Researcher: The target is a bacterial pyridoxamine 5'-phosphate oxidase N-terminal domain-containing protein.

Target sequence: MALAVVAEDRFPMLATMDGSQPRVRPVSPVKTDGFTVYIASMRSSNKTAEIEQCAKVELCYLTKDHDQVRVTGIAEAVTEGRTRREIWDANPLLRAYLKSVDNPEFMLYVVRPTHVRFMREWALEYFDVPLE

Starting minibinder: SKSRLEELLEDMVDESLDDGYTLEQFLDEFEAFFANFDDDLYPEFRNQGPGGYRFANKREMYDYMRARLRELYPEEYAYRKRHGVRRPRR

The predicted pose of the binder on its target:
């Protein structure tokens, strides 16, 4: 059930911290493996500076039927070349826009889940989702 | 000469087709991509259009680019309309 919510909502909301001020915006993950989520960004973006100062983030997925998943996690820069190349090779829009996997503006984050919660719209409680 | 936006759009189509995407699969990804485009990742798309003028918002840019793709690939749009499903790769 929770994985179906993550698969349906292609544009979850990503929450970050800017000092003591929460910030939130939609993102478009470039790869999702279970609840591990990869997000591309420009290095010059505001969220890059925010994540650098505080790596604790949360993703909120919501379906049109209002089922909800929240992924609490740690955002980490992906520097490993094989993983960066794999995502690059799978995403023609990244290739067309950035032209090179080595473009200094190509920032790639992985959000590693520490806690996942699921709620169906008509449920009165959240369910903790086991992580493996 | 072609605008920077048109060149980029053509590059996106070419890369997608080279990866084995059908035009319909590209159009679905394109719609999702630009409807929810993160300004931080692709800021230049907001400022691209015919003659280099700015669009009023992302929706206008997205609608322009989709209309342009329909003009460039009329057979793929005609197939989708008749069948209501994605067309297999030719």
């Amino acid at each position: 059930m929770a994985l179906a919510v993550v698969a349906e909502d292609r544009f979850p909301m990503l929450a970050t911290m800017d000092g003591s001020q929460p910030r939130v915006r939609p993102v478009s993950p470039v790869k999702t493996d279970g609840f591990t989520v990869y997000i591309a960004s420009m290095r010059s973006s505001n969220k890059t500076a925010e994540i650098e100062q505080c790596a604790k983030v949360e993703l909120c997925y919501l379906t049109k039927d209002h089922d909800q998943v929240r992924v609490t996690g740690i955002a980490e820069a992906v520097t490993e070349g094989r993983t960066r190349r794999e995502i690059w090779d799978a995403n023609p829009l990244l290739r067309a826009y950035l032209k090179s996997v080595d473009n200094p503006e190509f920032m790639l984050y992985v959000v590693r889940p520490t806690h996942v919660r699921f709620m169906r719209e008509w449920a009165l409680e959240y369910f903790d989702v086991p992580l493996e | 000469s072609k605008s920077r936006l048109e060149e980029l759009l053509e590059d996106m189509v070419d890369e997608s087709l080279d990866d084995g995407y059908t035009l319909e699969q590209f159009l679905d990804e394109f719609e999702a991509f630009f409807a929810n485009f993160d300004d931080d990742l692709y800021p230049e798309f907001r400022n691209q259009g015919p003659g280099g003028y700015r669009f009023a918002n992302k929706r206008e840019m997205y609608d322009y680019m989709r209309a342009r793709l329909r003009e460039l690939y009329p057979e793929e749009y005609a197939y989708r309309k008749r069948h209501g499903v994605r067309r297999p790769r030719r």

Modeller: All structures and binding changes here are computed, not measured, with each outcome reflecting how a structure prediction model rates the variant's interface.

Researcher: What does D19L+A32D+D40L+Y42A do to the starting design?

Modeller: It comes out behind in the prediction. Originally, binder Asp19 and Asp40 form salt bridges with the target's Arg95 and Lys47, while binder Ala32 and Tyr42 rest against target Phe11 and Tyr97. Leucines cannot make those bridges, but the variant has no reliable placement, and no single mutation can be blamed.

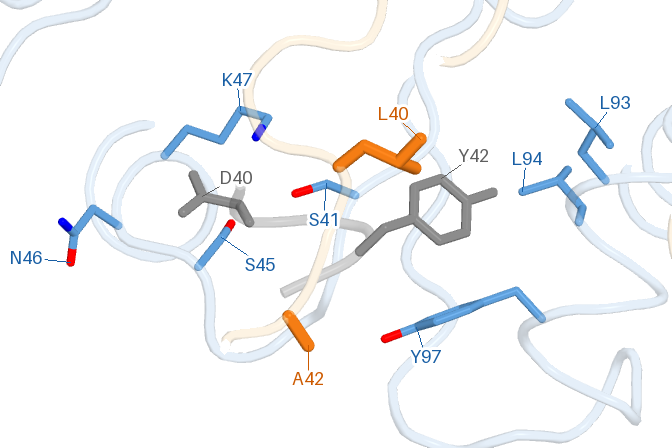
D40L and Y42A overlaid on the earlier pose near target Lys47 and Tyr97, with old side chains gray, new ones orange and target residues blue. Throughout, dashed lines are the polar contacts of just the one model drawn; a bond that most other predictions lack is treated as absent in the text.

Researcher: And P43R, in the binder's second helix?

Modeller: That is predicted to be harmful. Binder Pro43 only grazes target Tyr97, and with arginine the binding position becomes uncertain. So faint a contact does not explain the result.

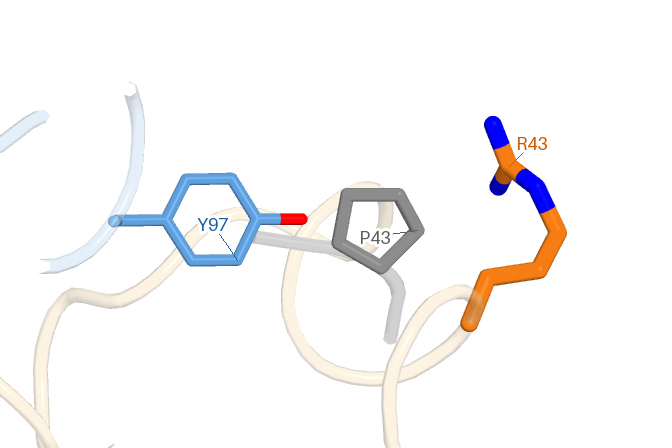
P43R overlaid on the earlier pose, with target Tyr97.

Researcher: How does F26Q fare, in the same helix?

Modeller: It falls behind in the prediction. Binder Phe26 lightly touches target Leu93, and the glutamine variant has no dependable pose. A polar amide may suit this greasy spot poorly, or weaken the binder's own core.

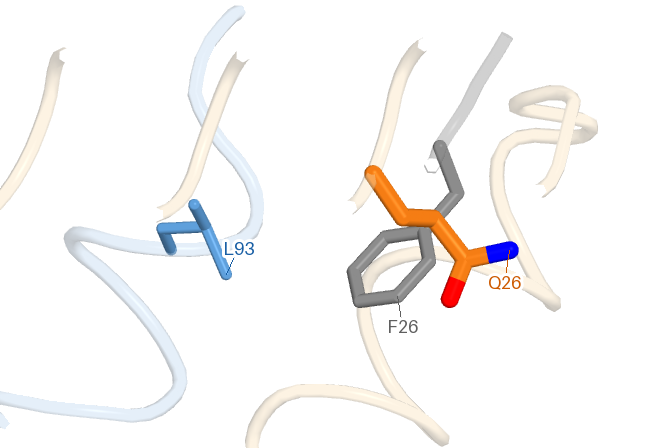
F26Q with target Leu93.

Researcher: What about S16K, in the first helix?

Modeller: The prediction rates it harmful. Binder Ser16 sits against target Pro92, where a long, charged lysine may be hard to accommodate. That is an inference, since the variant's placement is unclear.

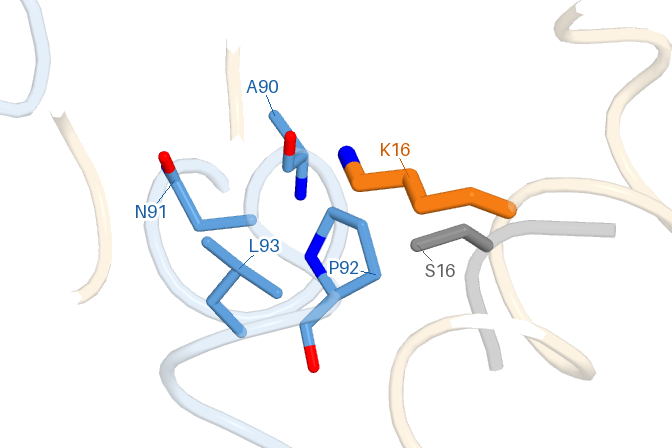
S16K overlaid on the earlier pose, with target Asn91, Pro92 and Leu93.

Researcher: And its neighbour, with E15P?

Modeller: This comes out behind in the prediction. Binder Glu15 lies against target Pro92 and Ala96 and pairs with target Arg95. Proline removes the charge and tends to disrupt helices, either of which could explain why no convincing pose emerges.

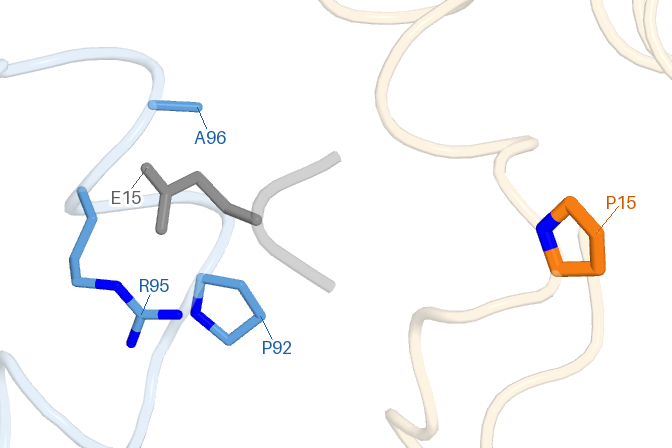
E15P overlaid on the earlier pose, with target Pro92, Arg95 and Ala96.

Researcher: How does the trial of D11N+N36D+L41I+F45L go?

Modeller: The set is predicted to be harmful. Beforehand, binder Asp11 pairs with target Lys99, Asn36 meets target Phe11, and Leu41 meets target Met42, while binder Phe45 has no lasting contact. Neutralizing Asp11 may matter, but the variant cannot be placed reliably and the effects are inseparable.

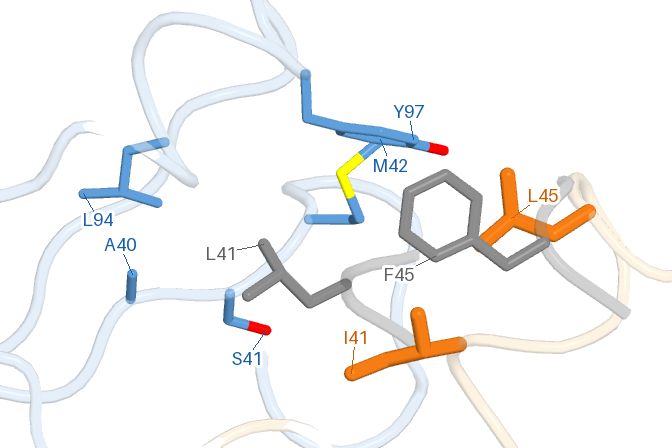
L41I and F45L overlaid on the earlier pose, with target Met42, Leu94 and Tyr97.

Researcher: What happens with L8T+D19E+D40Y+E44D?

Modeller: It trails the starting design in the prediction, with an uncertain pose. Binder Leu8 originally leans on target Tyr97, which binder Glu44 just brushes. Threonine offers less nonpolar surface, and tyrosine cannot reproduce binder Asp40's salt bridge to target Lys47, though neither effect is isolated.

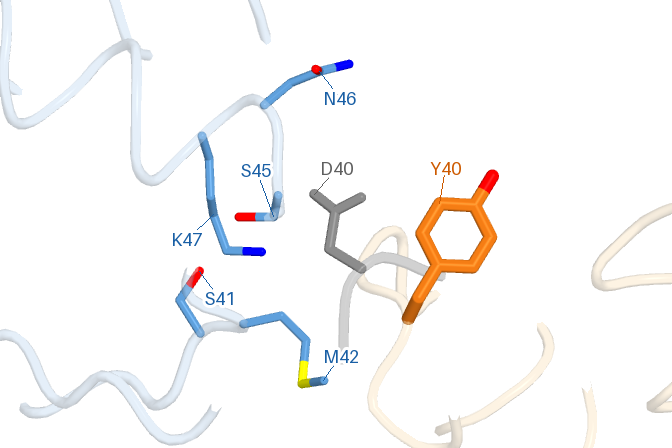
D40Y with target Met42, Ser45 and Lys47.

Researcher: And D19E alone?

Modeller: By itself it is predicted to be harmful, and again the pose is unresolved. Glutamate keeps the charge that binder Asp19 presents to target Arg95 but is a carbon longer, suggesting that reach matters as well as charge.

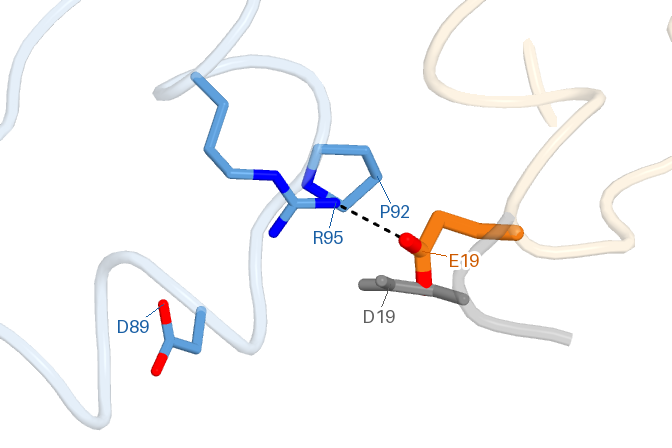
D19E with target Asp89, Pro92 and Arg95.

Researcher: What does D11L do?

Modeller: The prediction puts it behind. Binder Asp11 forms a salt bridge with target Lys99, which leucine cannot do. Losing that pairing plausibly contributes to the variant's lack of a settled position.

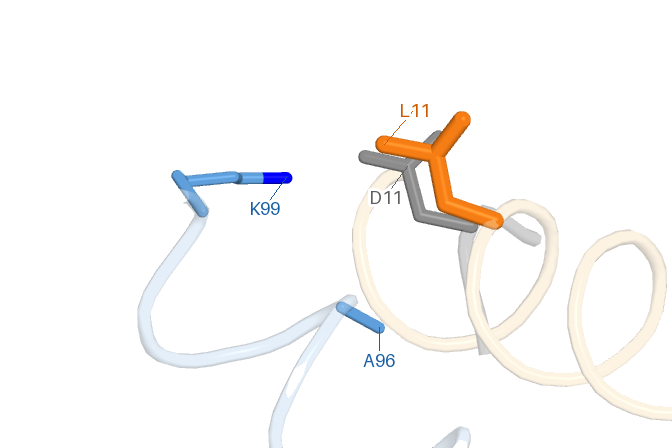
D11L overlaid on the earlier pose, with target Ala96 and Lys99.

Researcher: And F26D?

Modeller: This is predicted to be harmful, and yields no trustworthy pose. Aspartate replaces the binder's ring near target Leu93 with a charge. Together with the glutamine result, it suggests that the position prefers a hydrophobic side chain.

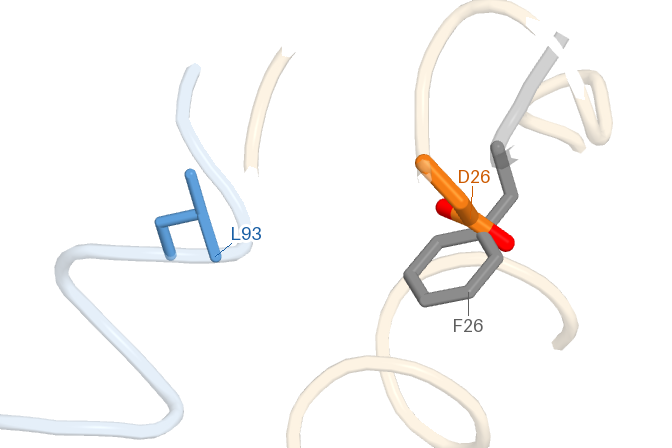
F26D with target Leu93.

Researcher: How about Y42R, in the second helix?

Modeller: It comes out far ahead in the prediction and becomes the current lead. The pose shifts. Where binder Tyr42 lay against target Tyr97, Arg42 forms a salt bridge with target Glu52, hydrogen bonds to the target's Thr48 and the backbones of its Arg43 and Ser44, and touches its Ala49. Arginine's long, hydrogen-donating side chain seems to suit this polar patch, despite the like charge on target Arg43.

Elsewhere, binder Phe33 gains target Leu94 and Tyr97, and binder Ala35 gains target Phe11. Binder Asp40 leaves target Ser45, and binder Leu41 leaves target Met42. The benefit may come from this whole rearrangement.

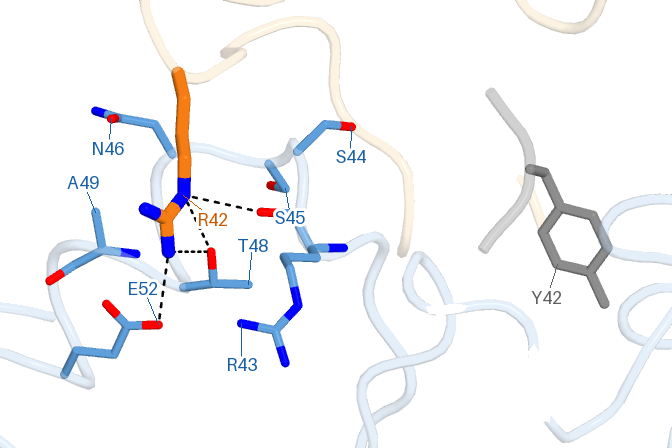
Y42R with the old binder overlaid on the new pose, beside target Arg43, Ser44, Thr48 and Glu52.

Researcher: What does P74E, in the third helix, do to that lead?

Modeller: It is predicted to be very helpful, and is carried forward. Neither residue at binder position 74 keeps contact with the target. Binder Leu8 and Asp11 now reach target Ala96, and binder Glu31 reaches target Phe11. Meanwhile, binder Asp40 leaves target Asn46, and binder Arg42 loses its bond to target Arg43's backbone. Replacing proline may steady the helix, but any effect is indirect.

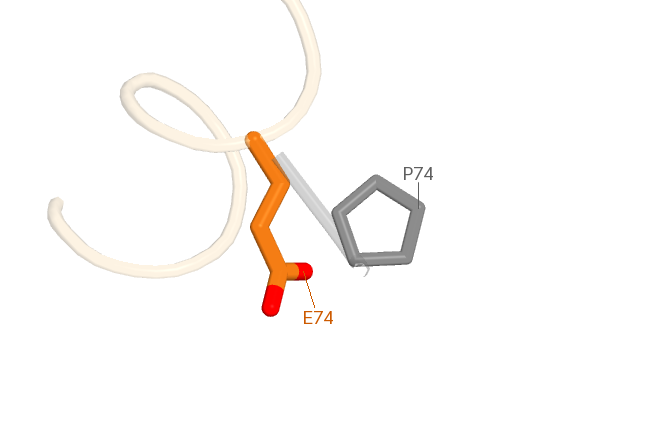
P74E with the old binder overlaid on the new pose and no target residue near enough to draw.

Researcher: And Q48N, in a binder loop?

Modeller: It comes out behind the current lead in the prediction. Neither amide contacts the target steadily. Binder Phe45 gains target Tyr97, but binder Glu44 loses its hydrogen bond to that tyrosine, and binder Asp40 loses target Met42. Why the shorter side chain does this is unclear.

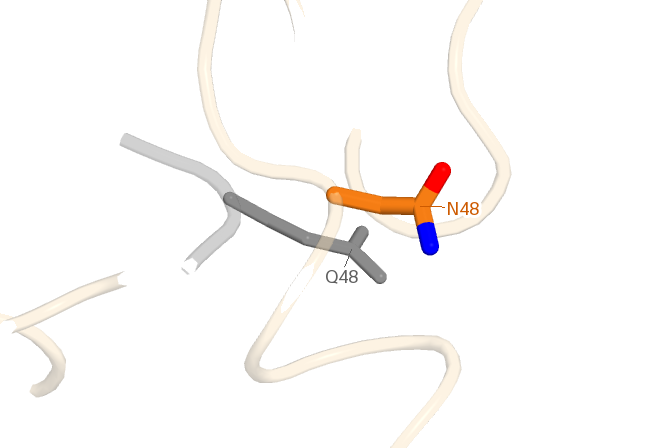
Q48N, with no target residue near enough to draw.

Researcher: What about D19H+N36R+D40G+E44D?

Modeller: Together they are predicted to be harmful. Binder His19 touches target Ala90 and Pro92 but lacks the salt bridge to target Arg95. Binder Arg36 adds hydrogen bonding around target Ser28 and Pro29, yet brings positive charge near target Arg10. Binder Gly40 hardly reaches target Met42, and binder Asp44 loses the bond to target Tyr97. Any of these drawbacks could contribute.

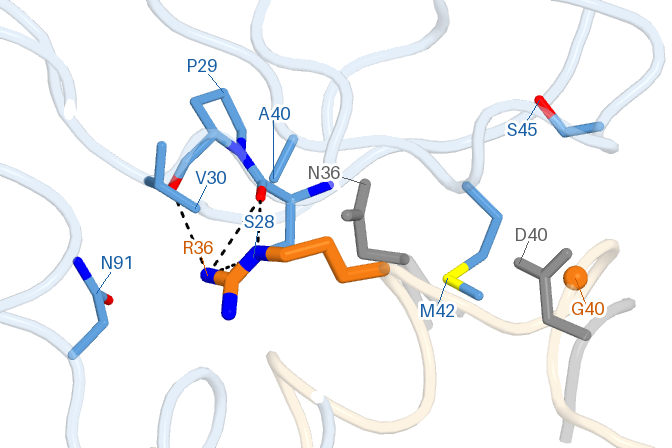
N36R and D40G with target Ser28, Pro29, Val30 and Met42.

Researcher: How does L8F+D28E+E29L+F30L compare?

Modeller: The prediction leaves it far behind. Binder Leu8 fits against target Ala96 and Tyr97, whereas phenylalanine only skims them. Binder Leu29 and Leu30 make firmer contact with target Leu93, and binder position 28 stays marginal. Binder Asp40 swaps target Met42 for Asn46, while binder Leu41 and Glu44 both lose target Tyr97. Weaker coverage of that tyrosine may outweigh the gains, though no single mutation is isolated.

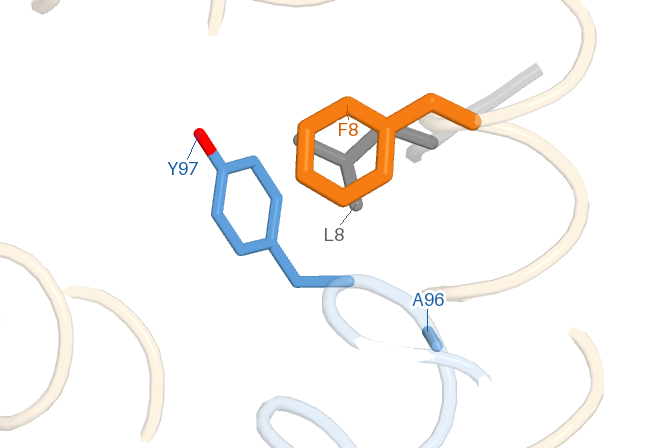
L8F with target Ala96 and Tyr97.

Researcher: And A35L, in the second helix?

Modeller: It is predicted to be harmless, with no clear benefit, so it is not kept. Binder Ala35 touches target Phe11, and leucine extends to target Pro26 and Val27 as well. There appears to be room, but extra contact does not automatically improve a design.

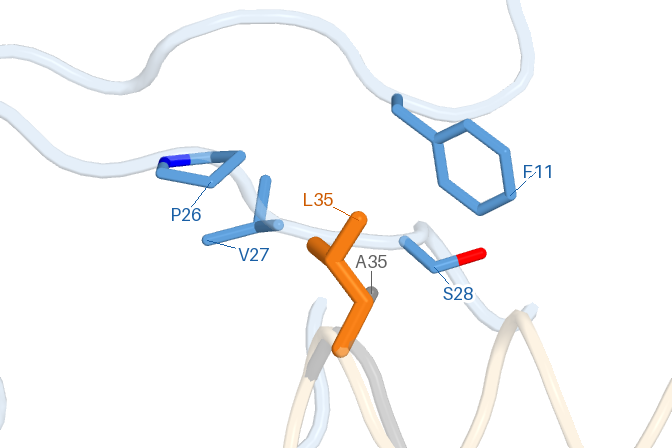
A35L with target Phe11, Pro26 and Val27.

Researcher: What does F37I do?

Modeller: That one lands behind in the prediction. In the current lead, binder Phe37 nestles among the target's Ala40, Ser41, Met42, Leu94 and Tyr97. Isoleucine holds none of these contacts, and binder Glu44's bond to target Tyr97 also goes. The site seems to need the ring's reach and shape, beyond mere hydrophobicity.

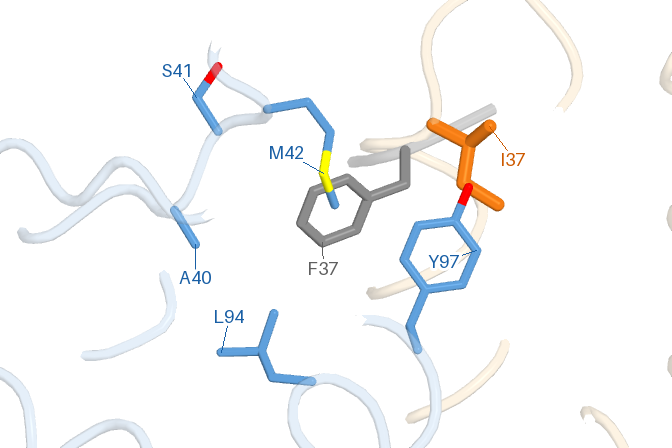
F37I with target Ala40, Ser41, Met42, Leu94 and Tyr97.

Researcher: And F26L?

Modeller: It comes out level in the prediction, so the current lead stands. Like phenylalanine, leucine rests against target Leu93, although binder Ser16 loses target Pro92. Given the glutamine and aspartate results on the starting design, nonpolar character seems to matter more here than aromaticity.

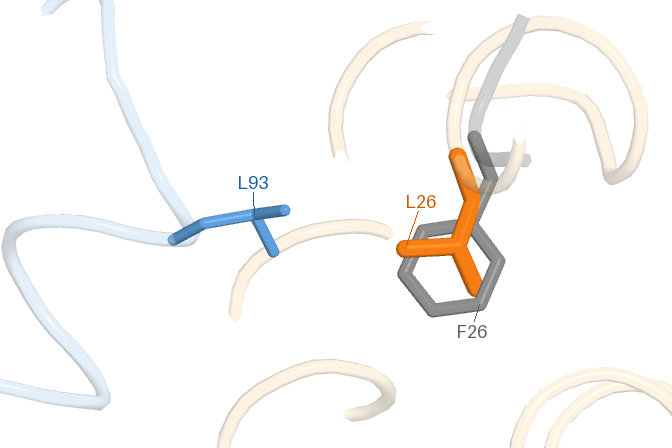
F26L with target Leu93.

Researcher: What about P43A+Q48N+N57S+M61L?

Modeller: This combination is predicted to be helpful and becomes the current lead. None of these binder positions holds a target contact before or after, so contacts do not explain the gain. Removing a helical proline might help, but credit belongs to the set, which includes Q48N despite its setback alone.

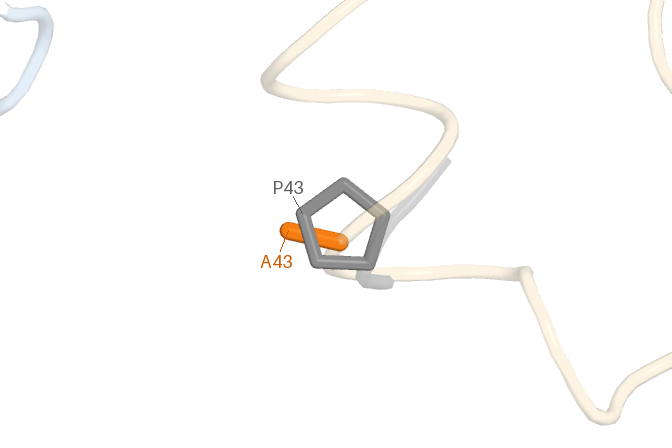
P43A, with no target residue near enough to draw.

Researcher: Which design is best overall?

Modeller: That one, carrying Y42R+P74E+P43A+Q48N+N57S+M61L. It comes out far ahead of the start in the prediction, with a confidently modelled interface.

Final sequence: SKSRLEELLEDMVDESLDDGYTLEQFLDEFEAFFANFDDDLRAEFRNNGPGGYRFASKRELYDYMRARLRELYEEEYAYRKRHGVRRPRR

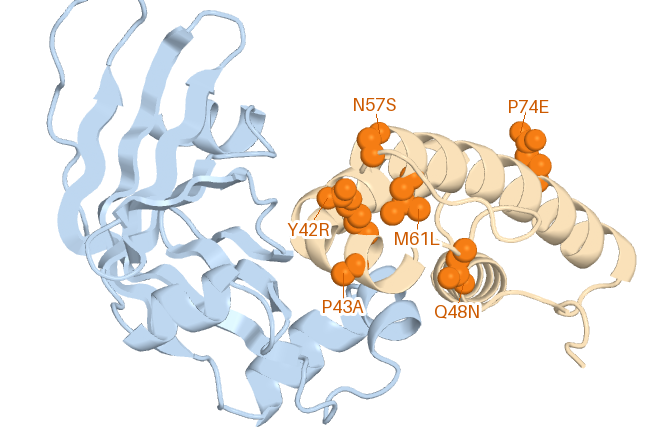
The final complex, with the target pale blue, the binder pale orange and side chains that differ from the start as orange spheres.

Researcher: What does this target want from a binder?

Modeller: The predictions favor nonpolar coverage of the target helix spanning Pro92 to Tyr97, supplied by binder Leu8, Met12, Phe26, Phe30, Phe33 and Leu41. Binder Phe37 bridges that helix and the target strand carrying Met42, and is best kept aromatic, while position 26 also accepts leucine. Binder Glu31 and Ala35 meet target Phe11.

Around this core, they favor acidic side chains facing the target's positive charges: binder Asp11 with target Lys99, binder Glu15 and Asp19 with target Arg95, and binder Glu29 with target Arg10. Hydrogen bonds run from binder Tyr21, Asn36 and Glu44 to target Ala90, Ser28 and Tyr97, respectively. Arginine is favored at binder position 42, although its initial contacts do not persist in the final model, and changes away from the interface can help too.

The predictions argue against polar residues at binder position 26, isoleucine at 37, lysine at 16 and proline at 15, and against removing Asp11's charge or lengthening Asp19.